The starting design is an antibody Fv modelled against an ArsR family transcriptional regulator. Its heavy chain sits mainly against the target's helices and a short loop, while its light chain reaches across the neighbouring strands.

Target: MSIQAILDSQQRLVILRSLLDIGGAANESILNDCLDQLGTGRVTRDRVKTLLAWLEEQGLVRIERLAQVQVAHLTGRGQDVAEGRATVPGIKKPRAED

Starting design: VH: QVQLVESGGGVVQPGRSLRLSCAASGFTVSDYHMHWVRQAPGKGLEWVALILGRLDLEYYADSVKGRFTISRDNSKNTVYLQVNTLRAEDTALYYCARTMASDKPNVGRGFDYWGQGTLVTVSS VL: QSVLTQPPSVSAAPGQMVTISCSGSSSITGDTRISWYQHLPGTAPKLLIYDNTKRPSGIPDRFSGSKSGTSVTLGITGLQTGDEADYYCGTYDLITFQRVFGGGTKLTVL

Here is the predicted structure of the unmutated complex.
Amino acid sequence: MSIQAILDSQQRLVILRSLLDIGGAANESILNDCLDQLGTGRVTRDRVKTLLAWLEEQGLVRIERLAQVQVAHLTGRGQDVAEGRATVPGIKKPRAED
Amino acid sequence: QVQLVESGGGVVQPGRSLRLSCAASGFTVSDYHMHWVRQAPGKGLEWVALILGRLDLEYYADSVKGRFTISRDNSKNTVYLQVNTLRAEDTALYYCARTMASDKPNVGRGFDYWGQGTLVTVSS
Amino acid sequence: QSVLTQPPSVSAAPGQMVTISCSGSSSITGDTRISWYQHLPGTAPKLLIYDNTKRPSGIPDRFSGSKSGTSVTLGITGLQTGDEADYYCGTYDLITFQRVFGGGTKLTVL
């Protein structure tokens, strides 16, 4: 597994966990704040959009486009993955008590 | 039961500072999104600031950004609002409020518990 | 900051019904959920409706909420004199992540 694949899997989980903790939806700027706080580092806006596109393709988020901003909405399956009730290849498993 | 008690309001001159406190009981503040909401005399409710539960991220209304700071002390189960560079338009009753608990992803949750408010009067 | 629009006042007789509207831009009322608050003079605001239509425990079913597109409505049936209050809708702006309230509606029971 490449270093990039490890980082992808971690950042995908951070996004799902952050959406869950926030209350189900957030835009890419808010999610970048979460990535930065949770130790994966601040990334470009394009990187966040790439992570969201992948999560949308898996059915784990739904993207609402408002003006020039993407808003990610956590799906029920996305919540299950974030809480460890389901697994998806390419997403790091959450620890117990997350 | 759940209770929120605000304190720290008073009469101050423009340009001065206050620290408002919101002491919580009956729940753990770090598990909930906590807010400050104010109401100026004769006006409606105005959201002021938010600190996210479980995350130390803070968000502010444009009218207070750069002047107010929300914070939380988990050991005292207390939320604060540091109100700096006060202006006449900051005169208001300041409420502390909690976002209701969610067992589903849902961004539109209301504020289920409020305190009775602490009054800030900015007067020369 | 974006504004939710409410009528400034509504009135009806005891026993009647009234509706209070709340509208805003799609960035505010899109896929977000609306809450409603009753604010009686001298008290803290009280949550009446959350998630557009749901009532917290203790709120009678004569209070109801609905949402159609970007327009949201609070309905109050069987009006009582104790229902005289200010009523606020609230939500958050999905673009700014800020919380917003409507300007408030004063209900008078005549």

Residues are numbered sequentially along each chain. Heavy-chain CDR-H2 lies along the target helix carrying Ile30, Asp33 and Gln37, and CDR-H3 follows the loop at target Gly23. Light-chain CDR-L1 faces target Arg62 and Glu64, while CDR-L3 covers target Ile22, Asn27, Leu66 and Val71. However plausible, the structures and binding effects here are all computed, not measured.

## Mutant 1: light-chain Leu94Val

What would you expect if light-chain Leu94Val were applied to the starting design?

Prediction: Expect far weaker binding. Leucine rests against target Leu66 and Val71 while its backbone hydrogen-bonds to target Asn27. With valine, the antibody cannot be placed reliably. The shorter side chain probably fails to reach this hydrophobic patch. The starting design remains the parent sequence, which is replaced only when a mutant improves on it.

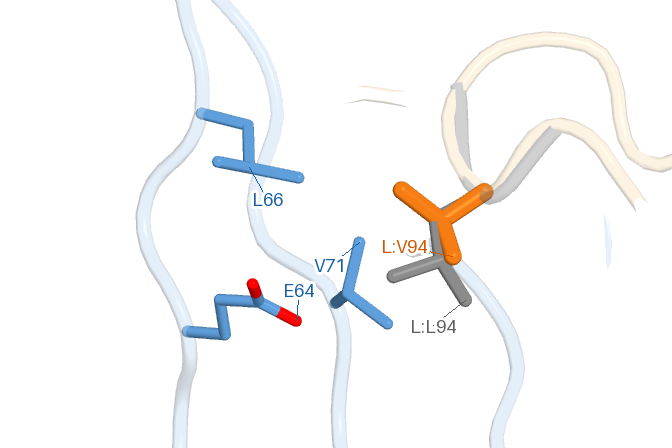
Light-chain Leu94Val, with the old side chain gray, the new one orange, and target Glu64, Leu66 and Val71 blue. Dashes in these pictures mark polar contacts in a single prediction; only those that persist from model to model count as bonds in the text.

## Mutant 2: light-chain Ile95Glu

Light-chain Ile95Glu would impair recognition of the target. True?

Prediction: True, recognition is expected to suffer badly. Isoleucine touches target Leu66 and makes a backbone hydrogen bond to target Asn27, whereas the mutant has no dependable bound arrangement. A carboxylate is probably costly to strip of water beside a nonpolar side chain.

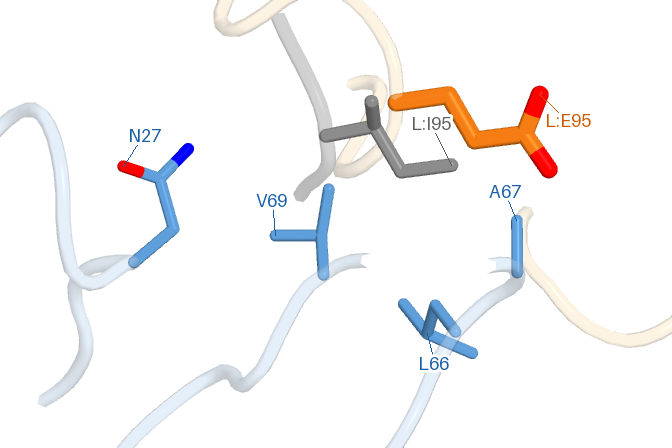
Light-chain Ile95Glu laid onto the earlier design's pose, near target Asn27, Leu66 and Val69.

## Mutant 3: heavy-chain Asp103Arg, light-chain Leu94Arg

Which binds more tightly, the parent sequence or a mutant with heavy-chain Asp103Arg and light-chain Leu94Arg?

Prediction: The parent sequence, by a wide computed margin. Heavy-chain Asp103 only grazes target Gln79, while light-chain Leu94 covers target Leu66 and Val71. The mutant's placement is uncertain. Putting charge on that hydrophobic patch is a plausible cause, but neither mutation is tested alone.

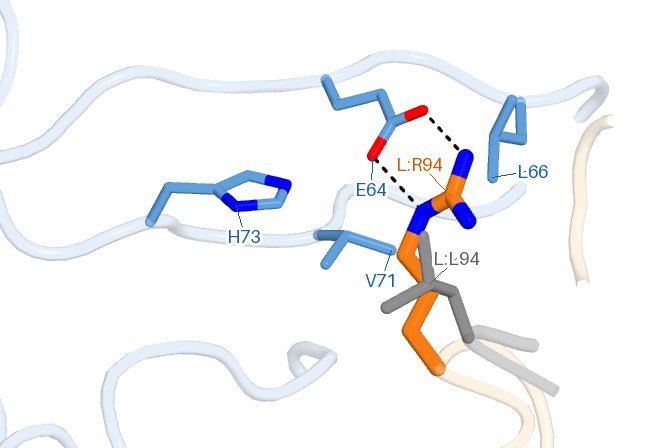
Light-chain Leu94Arg beside target Glu64, Leu66, Val71 and His73.

## Mutant 4: light-chain Asp31Ser

How does light-chain Asp31Ser compare with the parent sequence in affinity?

Prediction: It is predicted to outperform the parent sequence. Aspartate forms a salt bridge with target Arg62 and touches target His73, but also lies against the negative target Glu64. Serine instead hydrogen-bonds to Glu64, and heavy-chain Arg109 gains a bond to the backbone of target Ile22. Relieving the repulsion apparently outweighs losing the salt bridge. This mutation is carried forward.

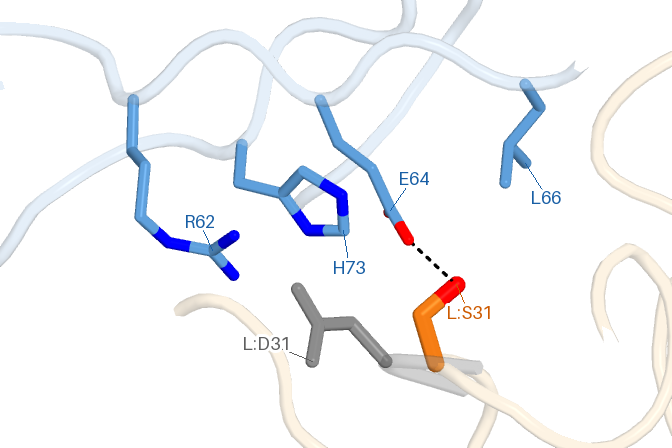
Light-chain Asp31Ser among target Arg62, Glu64, Leu66 and His73.

## Mutant 5: light-chain Phe97Ile

What would you expect from light-chain Phe97Ile?

Prediction: Expect much weaker binding. Phenylalanine spans target Ile22 and Ile30. Isoleucine keeps Ile30 and touches target Asn27 but loses Ile22, and heavy-chain Asn106 loses its bond to the backbone of target Leu74. A new contact between light-chain Ser27 and target Leu66 does not compensate. The broad ring seems necessary to bridge both isoleucines.

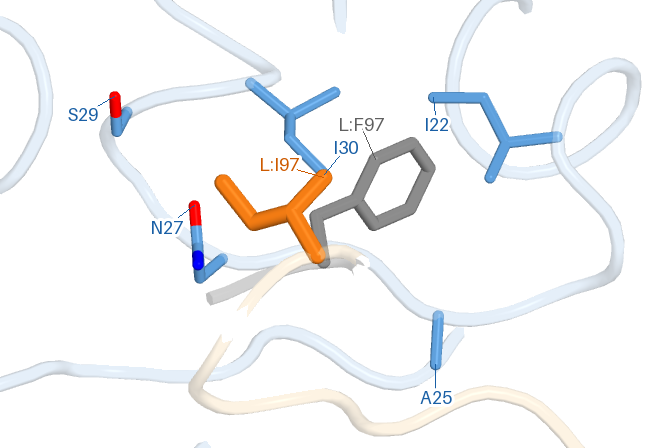
Light-chain Phe97Ile with target Ile22, Asn27 and Ile30.

## Mutant 6: heavy-chain Asp56Leu

Heavy-chain Asp56Leu would impair recognition. True?

Prediction: Not true; modelled recognition stays about the same. Aspartate bonds to target Gln37 through its own backbone, and leucine merely brushes that residue. Neither the bond nor the side chain appears to matter much, and the mutation is not kept.

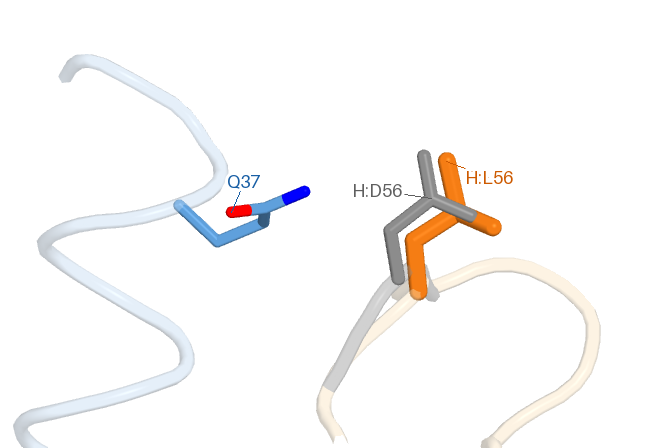
Heavy-chain Asp56Leu next to target Gln37.

## Mutant 7: heavy-chain Tyr59Arg

Compare heavy-chain Tyr59Arg with the parent sequence: which binds more tightly?

Prediction: The parent sequence is expected to. Tyrosine lies against target Ile30 and hydrogen-bonds to target Asp33. Arginine keeps the first contact and turns the second into a salt bridge. Although other contacts appear, heavy-chain Asn106 and Arg109 lose their bonds to the target backbone at Leu74 and Ile22. A rigid ring with a polar tip may fit better than a flexible, charged chain.

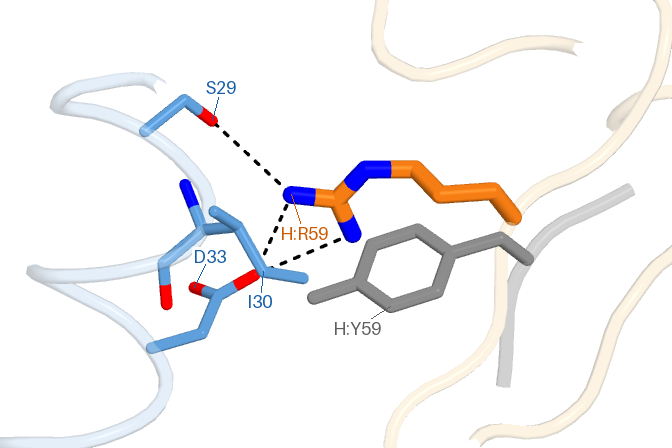
Heavy-chain Tyr59Arg beside target Ser29, Ile30 and Asp33.

## Mutant 8: heavy-chain Leu57Ile and Asn106Ile

How does affinity change with heavy-chain Leu57Ile and Asn106Ile together?

Prediction: Computed affinity falls far short of the parent sequence's. Leucine lies against target Asp33 and Cys34, and asparagine bonds to the backbone of target Leu74. No trustworthy complex emerges for the mutant. Altered branching against the helix or the loss of a polar side chain could each be responsible.

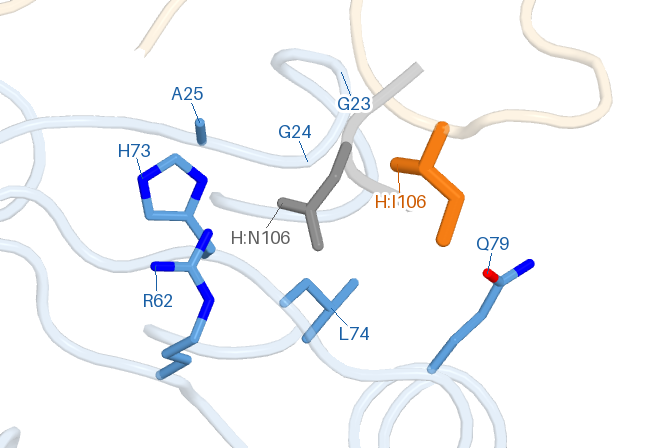
Heavy-chain Asn106Ile near target Gly23, His73 and Leu74.

## Mutant 9: heavy-chain Val107Gln, light-chain Ile95Tyr

What would you expect from combining heavy-chain Val107Gln with light-chain Ile95Tyr?

Prediction: Expect a large loss of binding. In this parent sequence the valine has no lasting target contact, while the isoleucine engages target Asn27 and Leu66. How the mutant would sit is unresolved. Tyrosine may be too bulky for its site, though glutamine could share the blame.

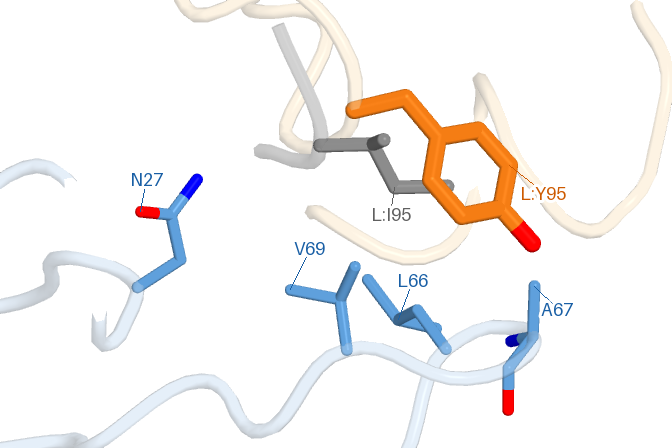
Light-chain Ile95Tyr laid onto the earlier design's pose, near target Asn27, Leu66 and Val69.

## Mutant 10: heavy-chain Pro105Leu and Val107Phe

Heavy-chain Pro105Leu with Val107Phe would impair recognition. True?

Prediction: True, predicted recognition declines. Leucine keeps proline's contacts with target Leu74 and Gln79 and adds Thr75. Phenylalanine, replacing a disengaged valine, covers target Gly23 to Ala25 and His73, with a backbone bond to Gly23. However, heavy-chain Asn106 loses its bond to target Leu74. Added bulk or lost proline rigidity may cost more than the new contacts return.

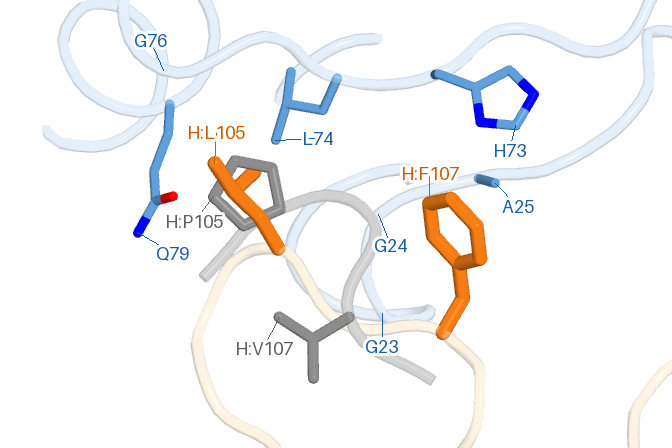
Heavy-chain Pro105Leu and Val107Phe with target Gly23, Ala25, His73, Leu74 and Gln79.

## Mutant 11: heavy-chain Asn106Ser

Which binds more tightly, heavy-chain Asn106Ser or the parent sequence?

Prediction: The mutant is predicted to. Asparagine's bond to target Leu74 gives way to a backbone-to-backbone bond with target Gly23. Heavy-chain Val107 now meets target Ala25 and light-chain Ser31 meets target Leu66, while heavy-chain Pro105 leaves Leu74. A small polar residue may let CDR-H3 settle better along the target loop. This mutation joins the parent sequence.

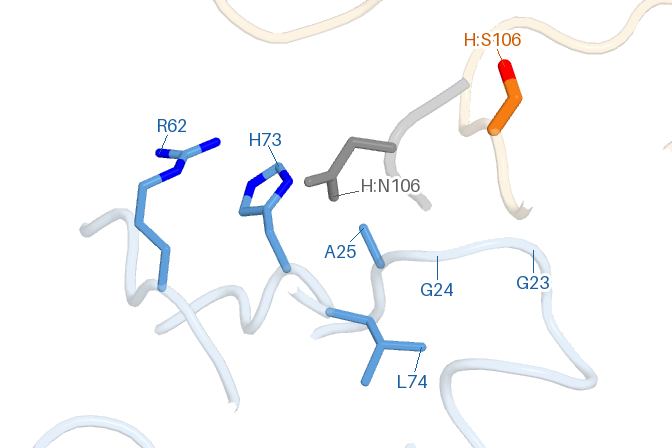
Heavy-chain Asn106Ser near target Gly23, Ala25 and Leu74.

## Mutant 12: light-chain Thr29Ser and Gly30Val

How does light-chain Thr29Ser with Gly30Val compare with the parent sequence?

Prediction: The two match closely in modelled affinity. Neither original residue holds a steady contact, and nor does the valine. The new serine bonds to target Glu64 and touches target Leu66, but light-chain Ser31 loses Leu66, so gains and losses may cancel. The pair is not kept.

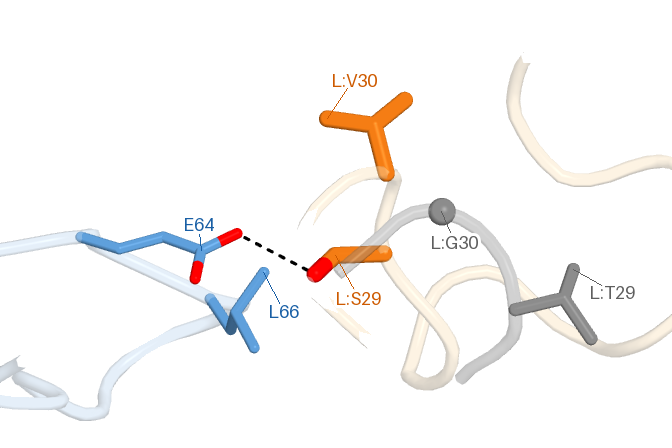
Light-chain Thr29Ser and Gly30Val near target Glu64 and Leu66, with the old binder laid onto the new pose.

## Mutant 13: heavy-chain Val107Trp

What would you expect if heavy-chain Val107Trp were applied?

Prediction: Expect far weaker binding. Valine touches target Ala25. Tryptophan also covers target Gly23, Gly24 and His73, bonding to both glycine backbones. Despite further CDR-H3 contacts, heavy-chain His33 stops resting against target Ile22, and light-chain Ser31 leaves target Leu66. The large ring may shift the rest of the antibody out of place.

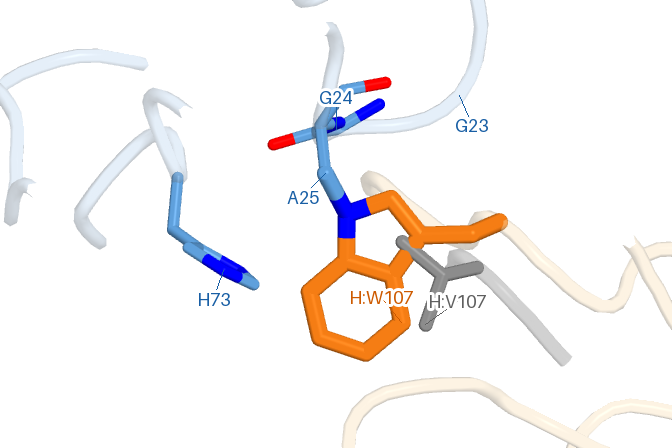
Heavy-chain Val107Trp with target Gly23, Gly24, Ala25 and His73.

## Mutant 14: light-chain Leu94Ala

Light-chain Leu94Ala would impair recognition. True?

Prediction: True, and the expected loss is large. Leucine's contacts with target Leu66 and Val71 are probably beyond a methyl group's reach, and the mutant finds no convincing binding position. As with valine, being nonpolar seems insufficient without the length.

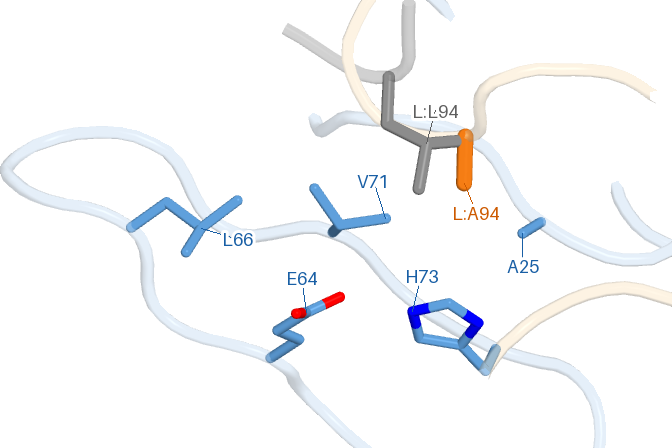
Light-chain Leu94Ala among target Ala25, Leu66, Val71 and His73.

## Mutant 15: light-chain Ser31Leu

Compare light-chain Ser31Leu with the parent sequence: which binds more tightly?

Prediction: The parent sequence, by a large predicted margin. Leucine keeps serine's contact with target Leu66 but cannot hydrogen-bond to target Glu64. Light-chain Leu94 also loses Leu66, and heavy-chain His33 loses its packing against target Ile22. Together with the aspartate result, this suggests a site for a small, neutral hydrogen-bond donor.

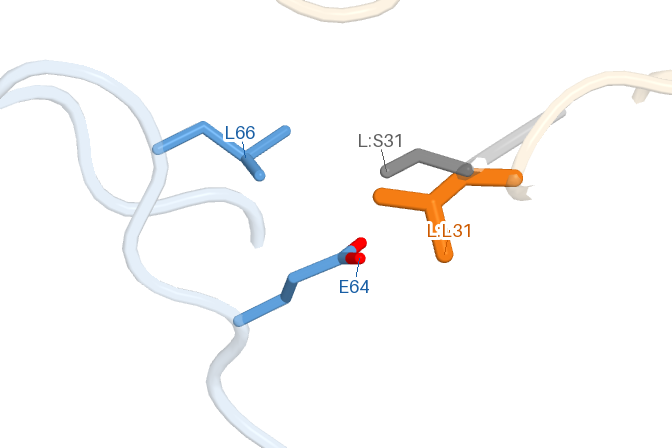
Light-chain Ser31Leu beside target Glu64 and Leu66.

## Mutant 16: heavy-chain Tyr59Phe

How does heavy-chain Tyr59Phe compare with the parent sequence in affinity?

Prediction: It is computed to fall far short. The ring still meets target Ile30, but the bond to target Asp33 disappears with the hydroxyl. Light-chain Ser31 loses target Leu66, and new CDR-H3 contacts do not compensate. Since arginine also falls short, this position appears to need both ring and donor.

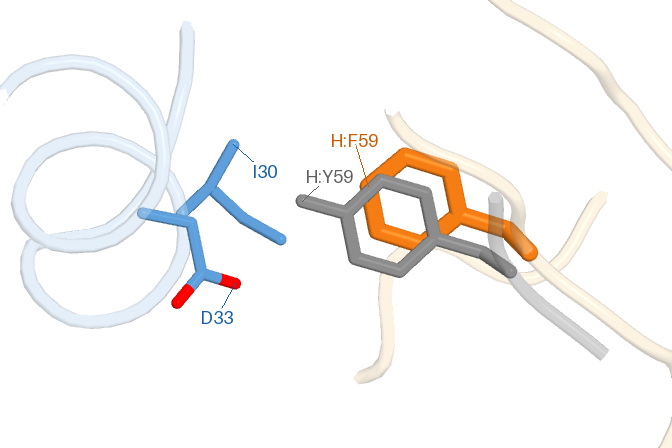
Heavy-chain Tyr59Phe beside target Ile30 and Asp33.

## Mutant 17: heavy-chain Glu58Pro, light-chain Thr29Ser

What would you expect from heavy-chain Glu58Pro together with light-chain Thr29Ser?

Prediction: Expect stronger binding. Neither glutamate nor proline steadily touches the target, but nearby heavy-chain Leu55 gains contacts with target Ser18, Ile22 and Cys34. The new serine adds a bond to target Glu64 that threonine lacks, while light-chain Ser31 loses target Leu66. Proline may shape CDR-H2 favorably, though neither mutation is tested alone. Both are kept.

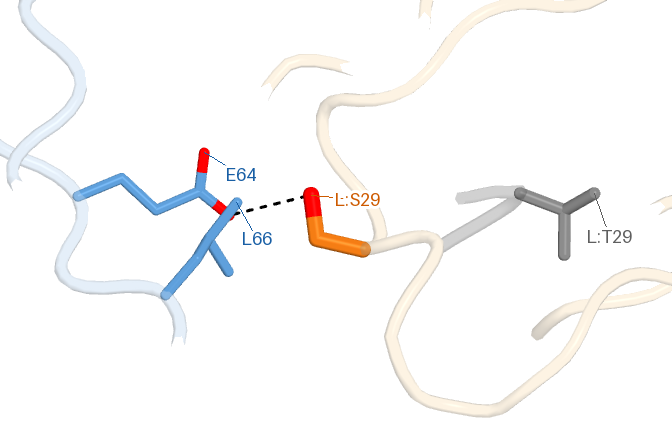
Light-chain Thr29Ser near target Glu64 and Leu66, with the old binder laid onto the new pose.

## The resulting design

Mutant 17 is the best overall and is predicted to bind far better than the start. It carries heavy-chain Glu58Pro and Asn106Ser with light-chain Thr29Ser and Asp31Ser, and its interface is modelled with confidence.

Final design: VH: QVQLVESGGGVVQPGRSLRLSCAASGFTVSDYHMHWVRQAPGKGLEWVALILGRLDLPYYADSVKGRFTISRDNSKNTVYLQVNTLRAEDTALYYCARTMASDKPSVGRGFDYWGQGTLVTVSS VL: QSVLTQPPSVSAAPGQMVTISCSGSSSISGSTRISWYQHLPGTAPKLLIYDNTKRPSGIPDRFSGSKSGTSVTLGITGLQTGDEADYYCGTYDLITFQRVFGGGTKLTVL

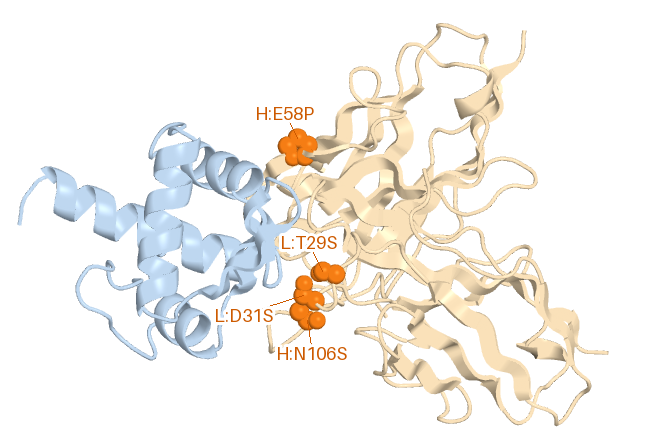
The final complex, with the target pale blue, the binder pale orange and side chains that differ from the start as orange spheres.

## What this target wants

The predictions favor a closely fitted hydrophobic CDR-L3, with light-chain Leu94 and Ile95 on the patch formed by target Leu66, Val69 and Val71, and light-chain Phe97 bridging target Ile22 and Ile30. Beside target Glu64 they favor a small, neutral donor at light-chain position 31; the case for serine at light-chain position 29 is less certain.

On the heavy chain, they favor Tyr59, whose ring meets target Ile30 and whose hydroxyl bonds to target Asp33, and compact Ser106 and Val107 along the backbone of target Gly23. Heavy-chain Leu55 and Leu57 cover the helical surface, while heavy-chain His33 and Arg109 bond to the backbone of target Ile22.

The predictions argue against shrinking or charging the CDR-L3 anchors, placing an acid or a larger nonpolar residue at light-chain position 31, removing the hydroxyl of heavy-chain Tyr59, or putting a large ring at heavy-chain position 107. Extra contacts and salt bridges can accompany a worse design, so each is best weighed against what the rest of the interface loses.